Engineer: The target is a ricin B lectin domain-containing protein from Herbiconiux, possibly just one domain of it: MSQLTSLDRLPWRHGDRTHYEHGGQRYFLAASNGTTWVLGDGDTGRTLAILRVDENQGTQHWTLRGPAHDLSGESWLLLLAAV

The starting nanobody, numbered sequentially along its chain, is: QVQLVESGGGLVQAGGSLRLSCAVSGRTSSTKVTGWFRQAPGKEREFVAGIRRLGGATYVADSAKGRFTISRDNAKNSVYLQMDSLKPEDTALYYCAASLSDDLSEPPEAGDFDYWGQGTQVTVSS

A model of the two together, with the target as the first chain:
């Protein structure tokens, strides 16, 4: 099982999942489309948040939003680390 | 209005590795996907790997999964194909390609891509 900090790619193909551990918990990321991913609980399969990317003036901007999360920044790894 | 220049091809023995590079220039912010195709003699051009500019998600064809890795260096506007555990069956002319759309076929097809490089030859000896 990969640790969050060793991830360097997000999945592309709808239905593909990347599984990882962080803080003793299991997660997955699943591609929804080219700019949107579902963050899920790796044990239960429940959706925890939606990860999105957008571009503003050449800089990529990320958001992670769900019932317990409302985060934004320039690094998807840092957003996931704050979960 | 996008130019693609491949490099890094060559002769390598089976089990070896090569790293292909694709320098992307021109209106680089207009490209949404950059990828690699290959064409062996007598065969149709086939998708090898692709990477999205926004977000950096990757897709590697089943024939190359676990052996090839695609990556991007945004500062250099370059896309790389790391090819490990090469087999004679990987012998082909490798093309870099770019698409202005991120709504591609699954798997991506040559017709989805708007710009093409000249190709770089990879030859894997047994």
């Amino acid at each position: 099982m990969s640790q969050l900090t060793s991830l360097d790619r997000l999945p592309w193909r709808h239905g593909d999942r990347t599984h990882y551990e962080h803080g003793g918990q299991r997660y997955f990321l699943a591609a929804s489309n080219g700019t949107t991913w579902v963050l899920g609980d790796g044990d239960t399969g429940r959706t925890l948040a939606i990860l999105r990317v957008d571009e503003n003036q050449g800089t990529q901007h990320w958001t992670l939003r769900g019932p317990a999360h409302d985060l934004s920044g320039e690094s998807w790894l840092l957003l996931l680390a704050a979960v | 209005q996008v130019q693609l220049v491949e490099s890094g091809g060559g002769l390598v023995q089976a089990g070896g590795s090569l790293r292909l590079s694709c320098a992307v220039s021109g209106r680089t912010s207009s490209t949404k996907v950059t990828g690699w195709f290959r064409q062996a003699p007598g065969k149709e051009r086939e998708f090898v790997a692709g990477i999205r500019r926004l977000g950096g998600a990757t897709y590697v064809a089943d024939s190359a999964k676990g052996r090839f890795t695609i990556s991007r260096d945004n500062a250099k506007n370059s896309v790389y194909l790391q090819m490990d555990s090469l087999k004679p069956e990987d012998t082909a002319l490798y093309y870099c390609a770019a698409s202005l759309s991120d709504d591609l076929s699954e798997p991506p097809e040559a017709g989805d891509f708007d710009y093409w490089g000249q190709g770089t030859q990879v030859t894997v000896s047994s």

Analyst: All structures and outcomes here come from comparing predicted complexes, so they are computed rather than measured.

Engineer: What does L54T in the nanobody's CDR2 do?

Analyst: It comes out far behind the starting design in the prediction. L54 lies against the target's T35, V53, D54, E55 and Q60, whereas the threonine version has no reliable placement. A shorter side chain that branches near the backbone may fit this patch poorly. The start remains our reference.

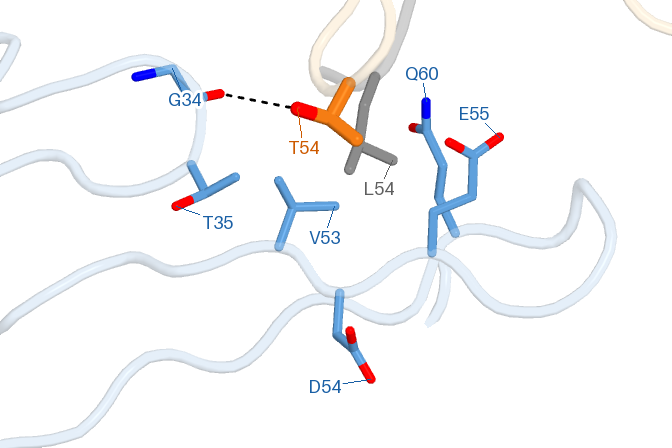
L54T near target T35, V53, E55 and Q60, with the old side chain gray, the new one orange and target residues blue. These views use one predicted model apiece and draw its polar contacts as dashes; only those that persist from model to model count as bonds in the text.

Engineer: And E106D, in CDR3?

Analyst: Predicted binding is improved. Glutamate only rests against target R13, while aspartate forms a salt bridge with it. The charge is the same, so the shorter chain probably positions it better. This candidate becomes the reference.

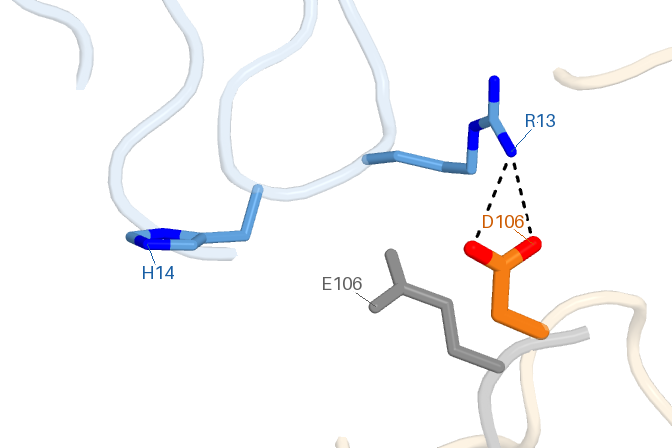
E106D beside target R13 and H14.

Engineer: How does G55K in CDR2 fare?

Analyst: It is a large predicted loss. The G55 backbone hydrogen-bonds to target Q60, and with lysine the complex becomes uncertain. Glycine allows close approaches and unusual backbone angles, and this loop may need either.

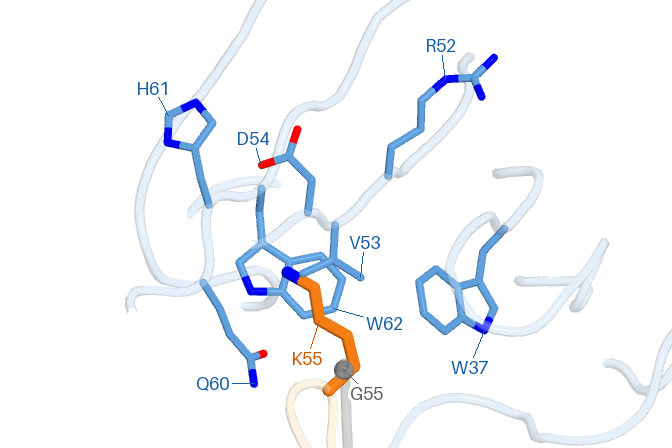
G55K laid onto the earlier design's pose, near target W37, V53, Q60 and W62.

Engineer: What about D102N in CDR3?

Analyst: That is a better predicted binder, and the new reference. Aspartate has no consistent contact, while asparagine grazes target T35, although binder L54 loses its own contact there. A neutral amide may be easier to bring against the surface than a charge, but so light a touch explains little.

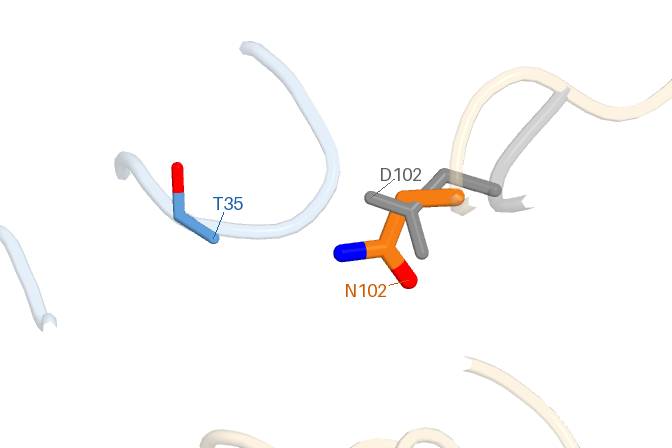
D102N beside target T35.

Engineer: What if that position becomes aromatic, with N102F?

Analyst: The candidate is predicted to bind much more weakly. In place of asparagine's light contact with target T35, there is no dependable pose at all. The ring may be too bulky or too nonpolar for this spot.

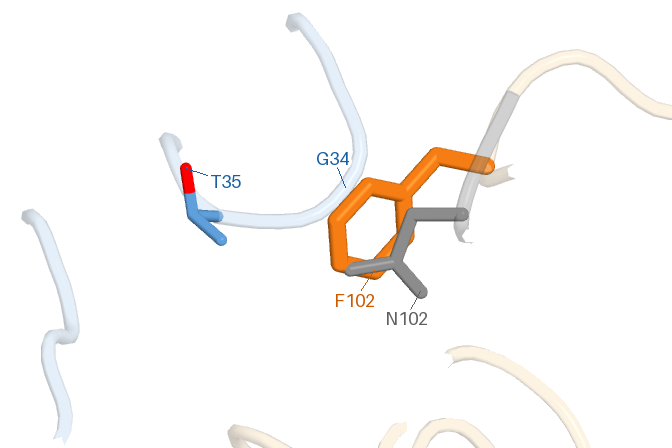
N102F near target G34 and T35.

Engineer: How about G50F+I51M, at the start of CDR2?

Analyst: Predicted binding is sharply reduced. Both original residues just brush target W12, and the variant finds no convincing position. A ring replacing glycine could crowd the tryptophan, but I can't separate the two swaps.

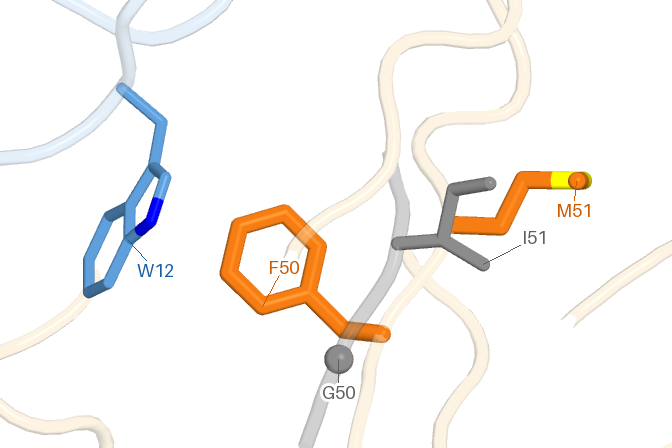
G50F+I51M near target W12.

Engineer: What happens with V33I+A57L, in CDR1 and CDR2?

Analyst: It falls far behind in the prediction. Binder V33 and A57 both sit against target W12, and enlarging them together leaves the binding mode unresolved. Both stay hydrophobic, so I suspect a lack of room at one or both sites.

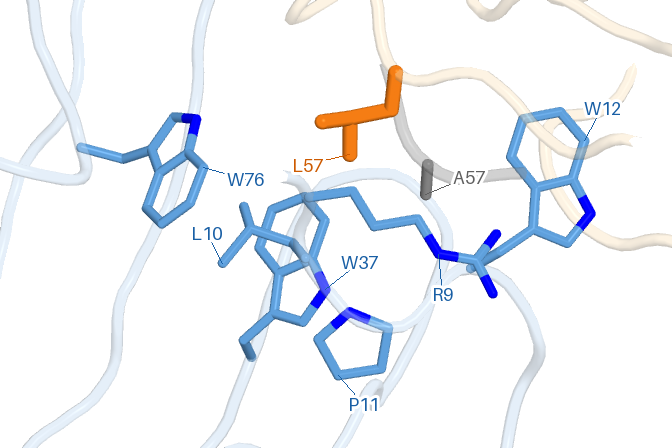
A57L near target L10, P11, W12 and W37.

Engineer: And going smaller in those loops, with V33A+R52H?

Analyst: This is a much poorer predicted binder, with no trustworthy pose. V33 contacts target W12, and R52 lies along W12 and G34. Alanine offers less surface, while histidine lacks arginine's reach and steady charge. Either could leave the tryptophan poorly covered.

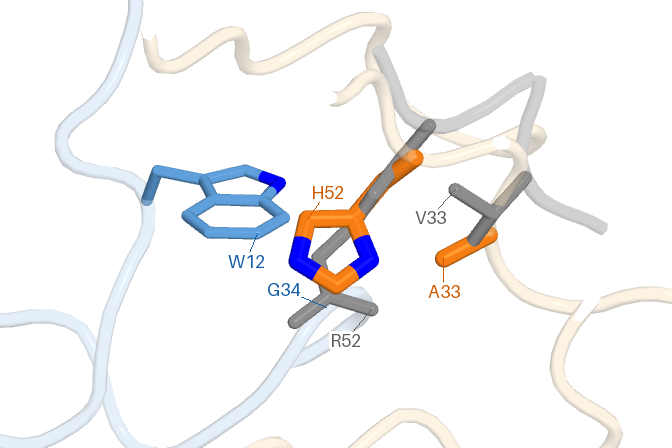
V33A+R52H near target W12 and G34.

Engineer: What does A57L+T58Q in CDR2 give?

Analyst: A large predicted loss. A57 rests on target W12 and T58 on target R9, and the longer pair cannot be placed with confidence. A57L has appeared in both this loss and an earlier one, which makes it suspect, but never on its own.

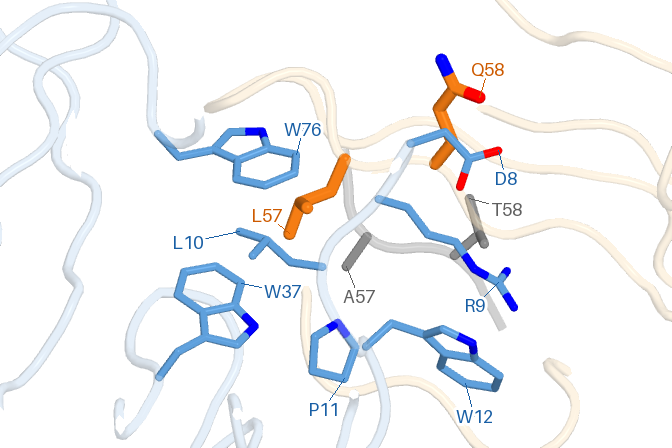
A57L+T58Q near target R9, L10, P11 and W12.

Engineer: How does Y59W in CDR2 compare?

Analyst: Predicted binding is greatly reduced. Tryptophan keeps tyrosine's packing against target W12 and R13 but drops its hydrogen bond to R13. Meanwhile, binder R52 gains a hydrogen bond to the W12 backbone, and binder D106 gains packing on R13. These mixed changes don't account for so large a drop.

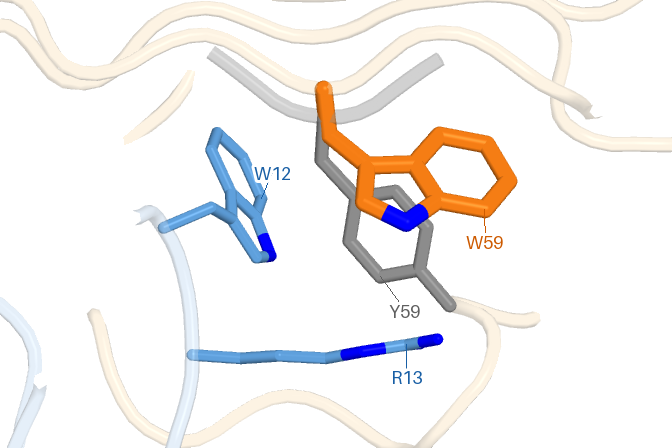
Y59W beside target W12 and R13.

Engineer: What about T31V+L54N, in CDR1 and CDR2?

Analyst: It comes out far ahead in the prediction and becomes the reference. Position 31 has no consistent contact before or after. Where L54 only lay against target E55 and Q60, N54 hydrogen-bonds to Q60 and the G34 backbone and packs against V53. An amide can donate and accept hydrogen bonds, which plausibly suits this partly polar patch, though T31V may contribute indirectly.

Engineer: Does the rest of the interface respond?

Analyst: Yes. Binder K32 gains a salt bridge with target E55. Binder R53 and G55 give up their backbone hydrogen bonds to Q60, and bond instead to the target backbone at G58 and L10, respectively. Binder Y59 loses its hydrogen bond to R13, so that bond appears dispensable.

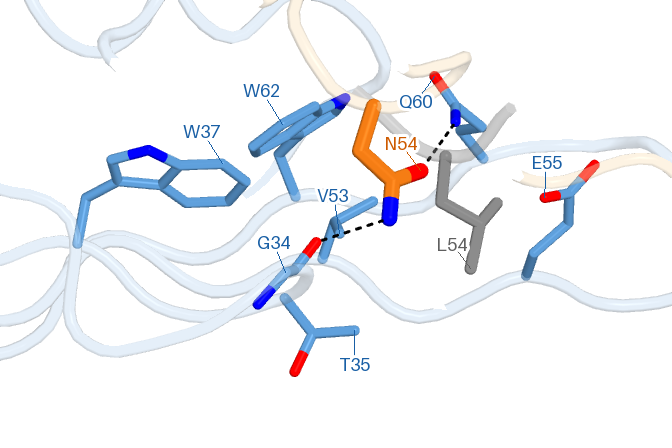
L54N among target G34, T35, V53, E55 and Q60.

Engineer: What does T58D in CDR2 do?

Analyst: The candidate is predicted to bind far more weakly. T58 now hydrogen-bonds to target R9, and aspartate leaves the pose in doubt. An acid beside an arginine looks attractive, but threonine's shape and hydroxyl position may matter more than opposite charge.

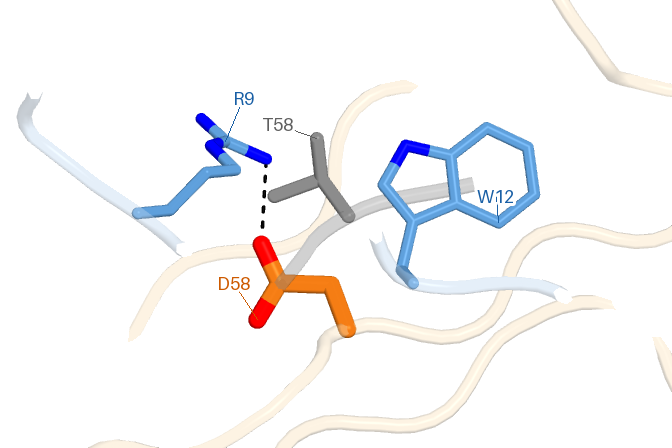
T58D near target R9 and W12.

Engineer: And L100P in CDR3?

Analyst: Predicted binding drops steeply, and no clear binding mode emerges. L100 has no lasting contact with the target, so contacts don't explain this. Proline restricts the backbone and removes its hydrogen-bond donor, which could distort the loop.

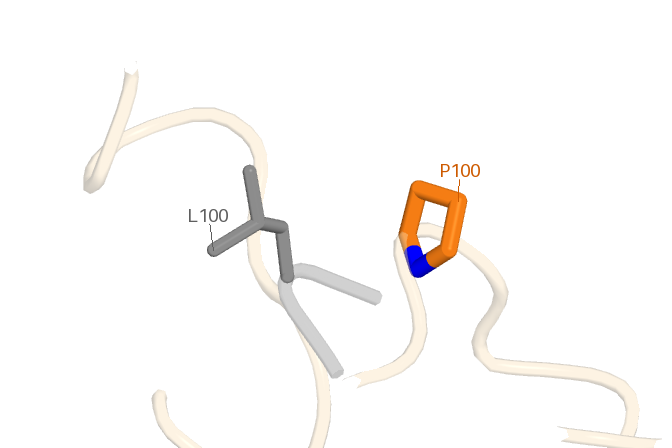
L100P, with no target residue close enough to be drawn.

Engineer: How does R53T+N54Q in CDR2 turn out?

Analyst: It is a much poorer predicted binder, without a settled pose. R53 forms a salt bridge with target E55 and bonds to the G58 backbone, while N54 engages target G34, V53 and Q60. Threonine removes the charge, and glutamine pushes the amide farther out. Either could be responsible.

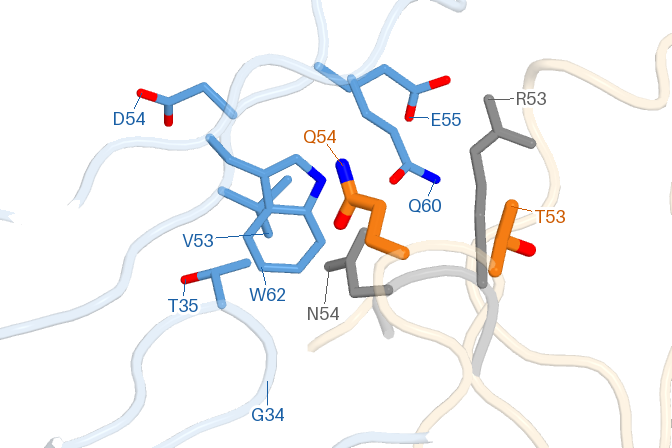
R53T+N54Q near target G34, V53, E55 and Q60.

Engineer: What about L104V in CDR3?

Analyst: That is a predicted gain, and we carry it forward. Leucine packs against target W12, whereas valine only skims it and binder P108 comes into contact with it. The smaller side chain may let the loop settle more favorably around the ring.

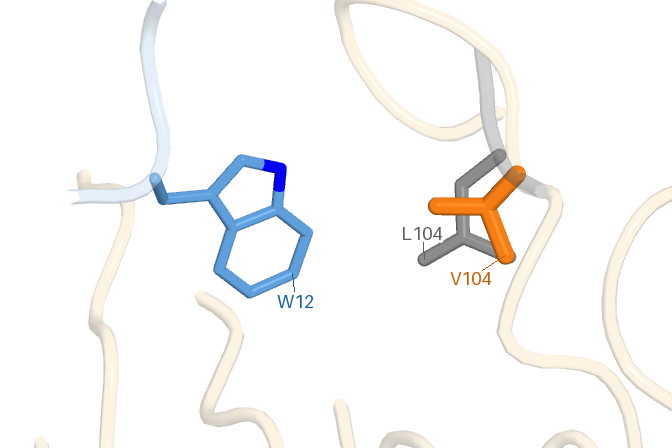
L104V beside target W12.

Engineer: And V33M+T58Q, in CDR1 and CDR2?

Analyst: It lands far behind in the prediction, with its placement uncertain. V33 sits on target W12 and T58 hydrogen-bonds to target R9, and longer, flexible replacements may disturb either fit. Every candidate changing these positions has fared badly, though V33 is never changed alone.

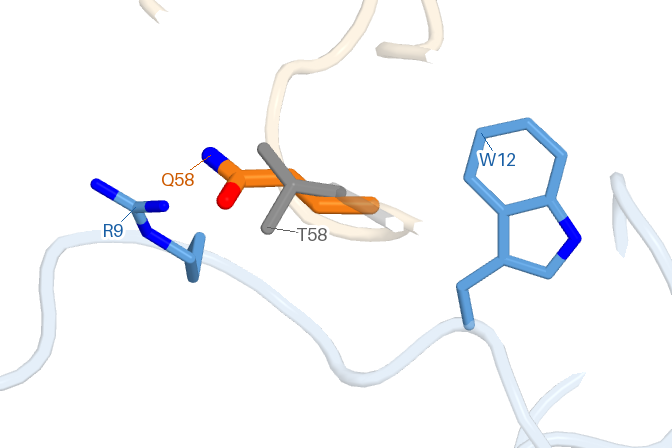
T58Q laid onto the earlier design's pose, near target R9 and W12.

Engineer: What does N102S in CDR3 give?

Analyst: A large predicted loss. N102 by now rests against target T35, while serine touches G34 instead. Since phenylalanine and aspartate also trail asparagine, both size and a neutral amide may matter, though this small shift hardly explains the scale of the loss.

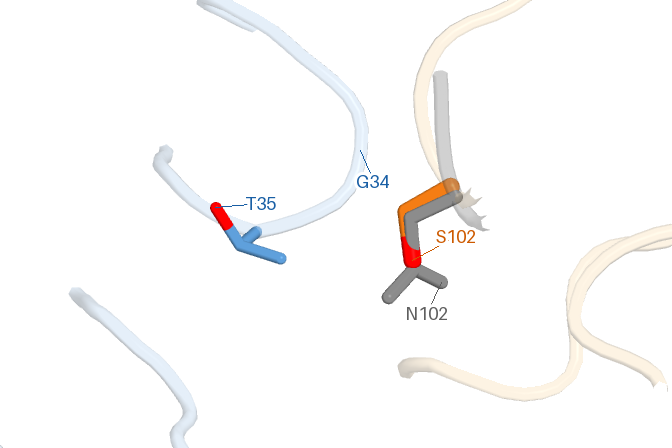
N102S beside target G34 and T35.

Engineer: How about S29T+N102E, in CDR1 and CDR3?

Analyst: Predicted binding is reduced. S29 grazes target E55 and G58, while threonine packs against G58 alone. Glutamate keeps the contact with target T35, but the salt bridge between binder framework residue D62 and target R13 disappears. The result fits a preference for no negative charge at 102, although neither swap is isolated.

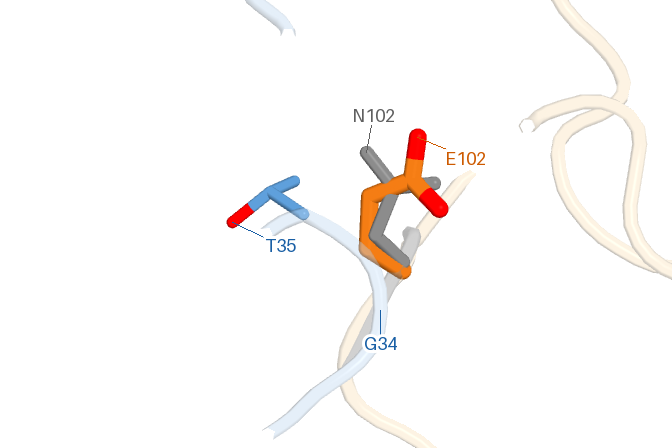
N102E beside target G34 and T35.

Engineer: Which design is best overall?

Analyst: The one carrying T31V+L54N+D102N+L104V+E106D. It has a confidently modelled interface and is predicted to bind far more tightly than the start. Its sequence is: QVQLVESGGGLVQAGGSLRLSCAVSGRTSSVKVTGWFRQAPGKEREFVAGIRRNGGATYVADSAKGRFTISRDNAKNSVYLQMDSLKPEDTALYYCAASLSNDVSDPPEAGDFDYWGQGTQVTVSS

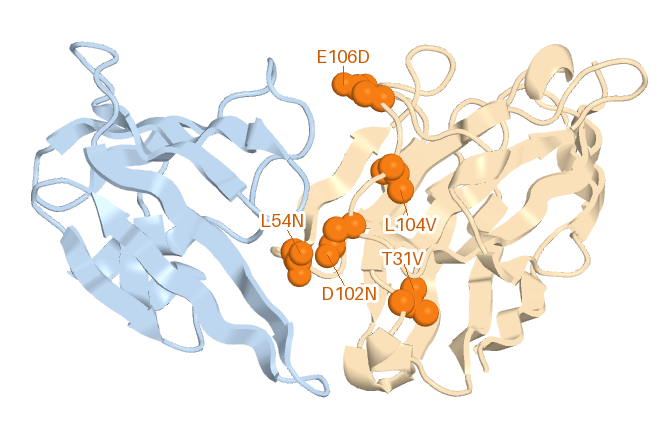
The final complex, with the target pale blue, the binder pale orange and side chains that differ from the start as orange spheres.

Engineer: So what does this target want from a binder?

Analyst: The predictions favor a close fit around target W12, supplied by binder V33, R52, A57, Y59 and P108, with the smaller valine at 104. Neighboring target R13 packs against Y59 and pairs with D62. Aspartate is favored over glutamate at binder 106, although its salt bridge is not among the final contacts.

Elsewhere they favor well-placed polar groups. Positive K32 and R53 meet target E55, N54 links target G34 and Q60, T58 bonds to target R9, and neutral N102 rests on target T35. Glycine at 55 pairs its backbone with target L10.

On the binder, they disfavor threonine at 54, lysine at 55, aspartate at 58, tryptophan at 59, proline at 100, and phenylalanine, serine or an acid at 102. Adding bulk around target W12 or removing the charge at binder 53 also looks risky, though that evidence comes largely from paired swaps.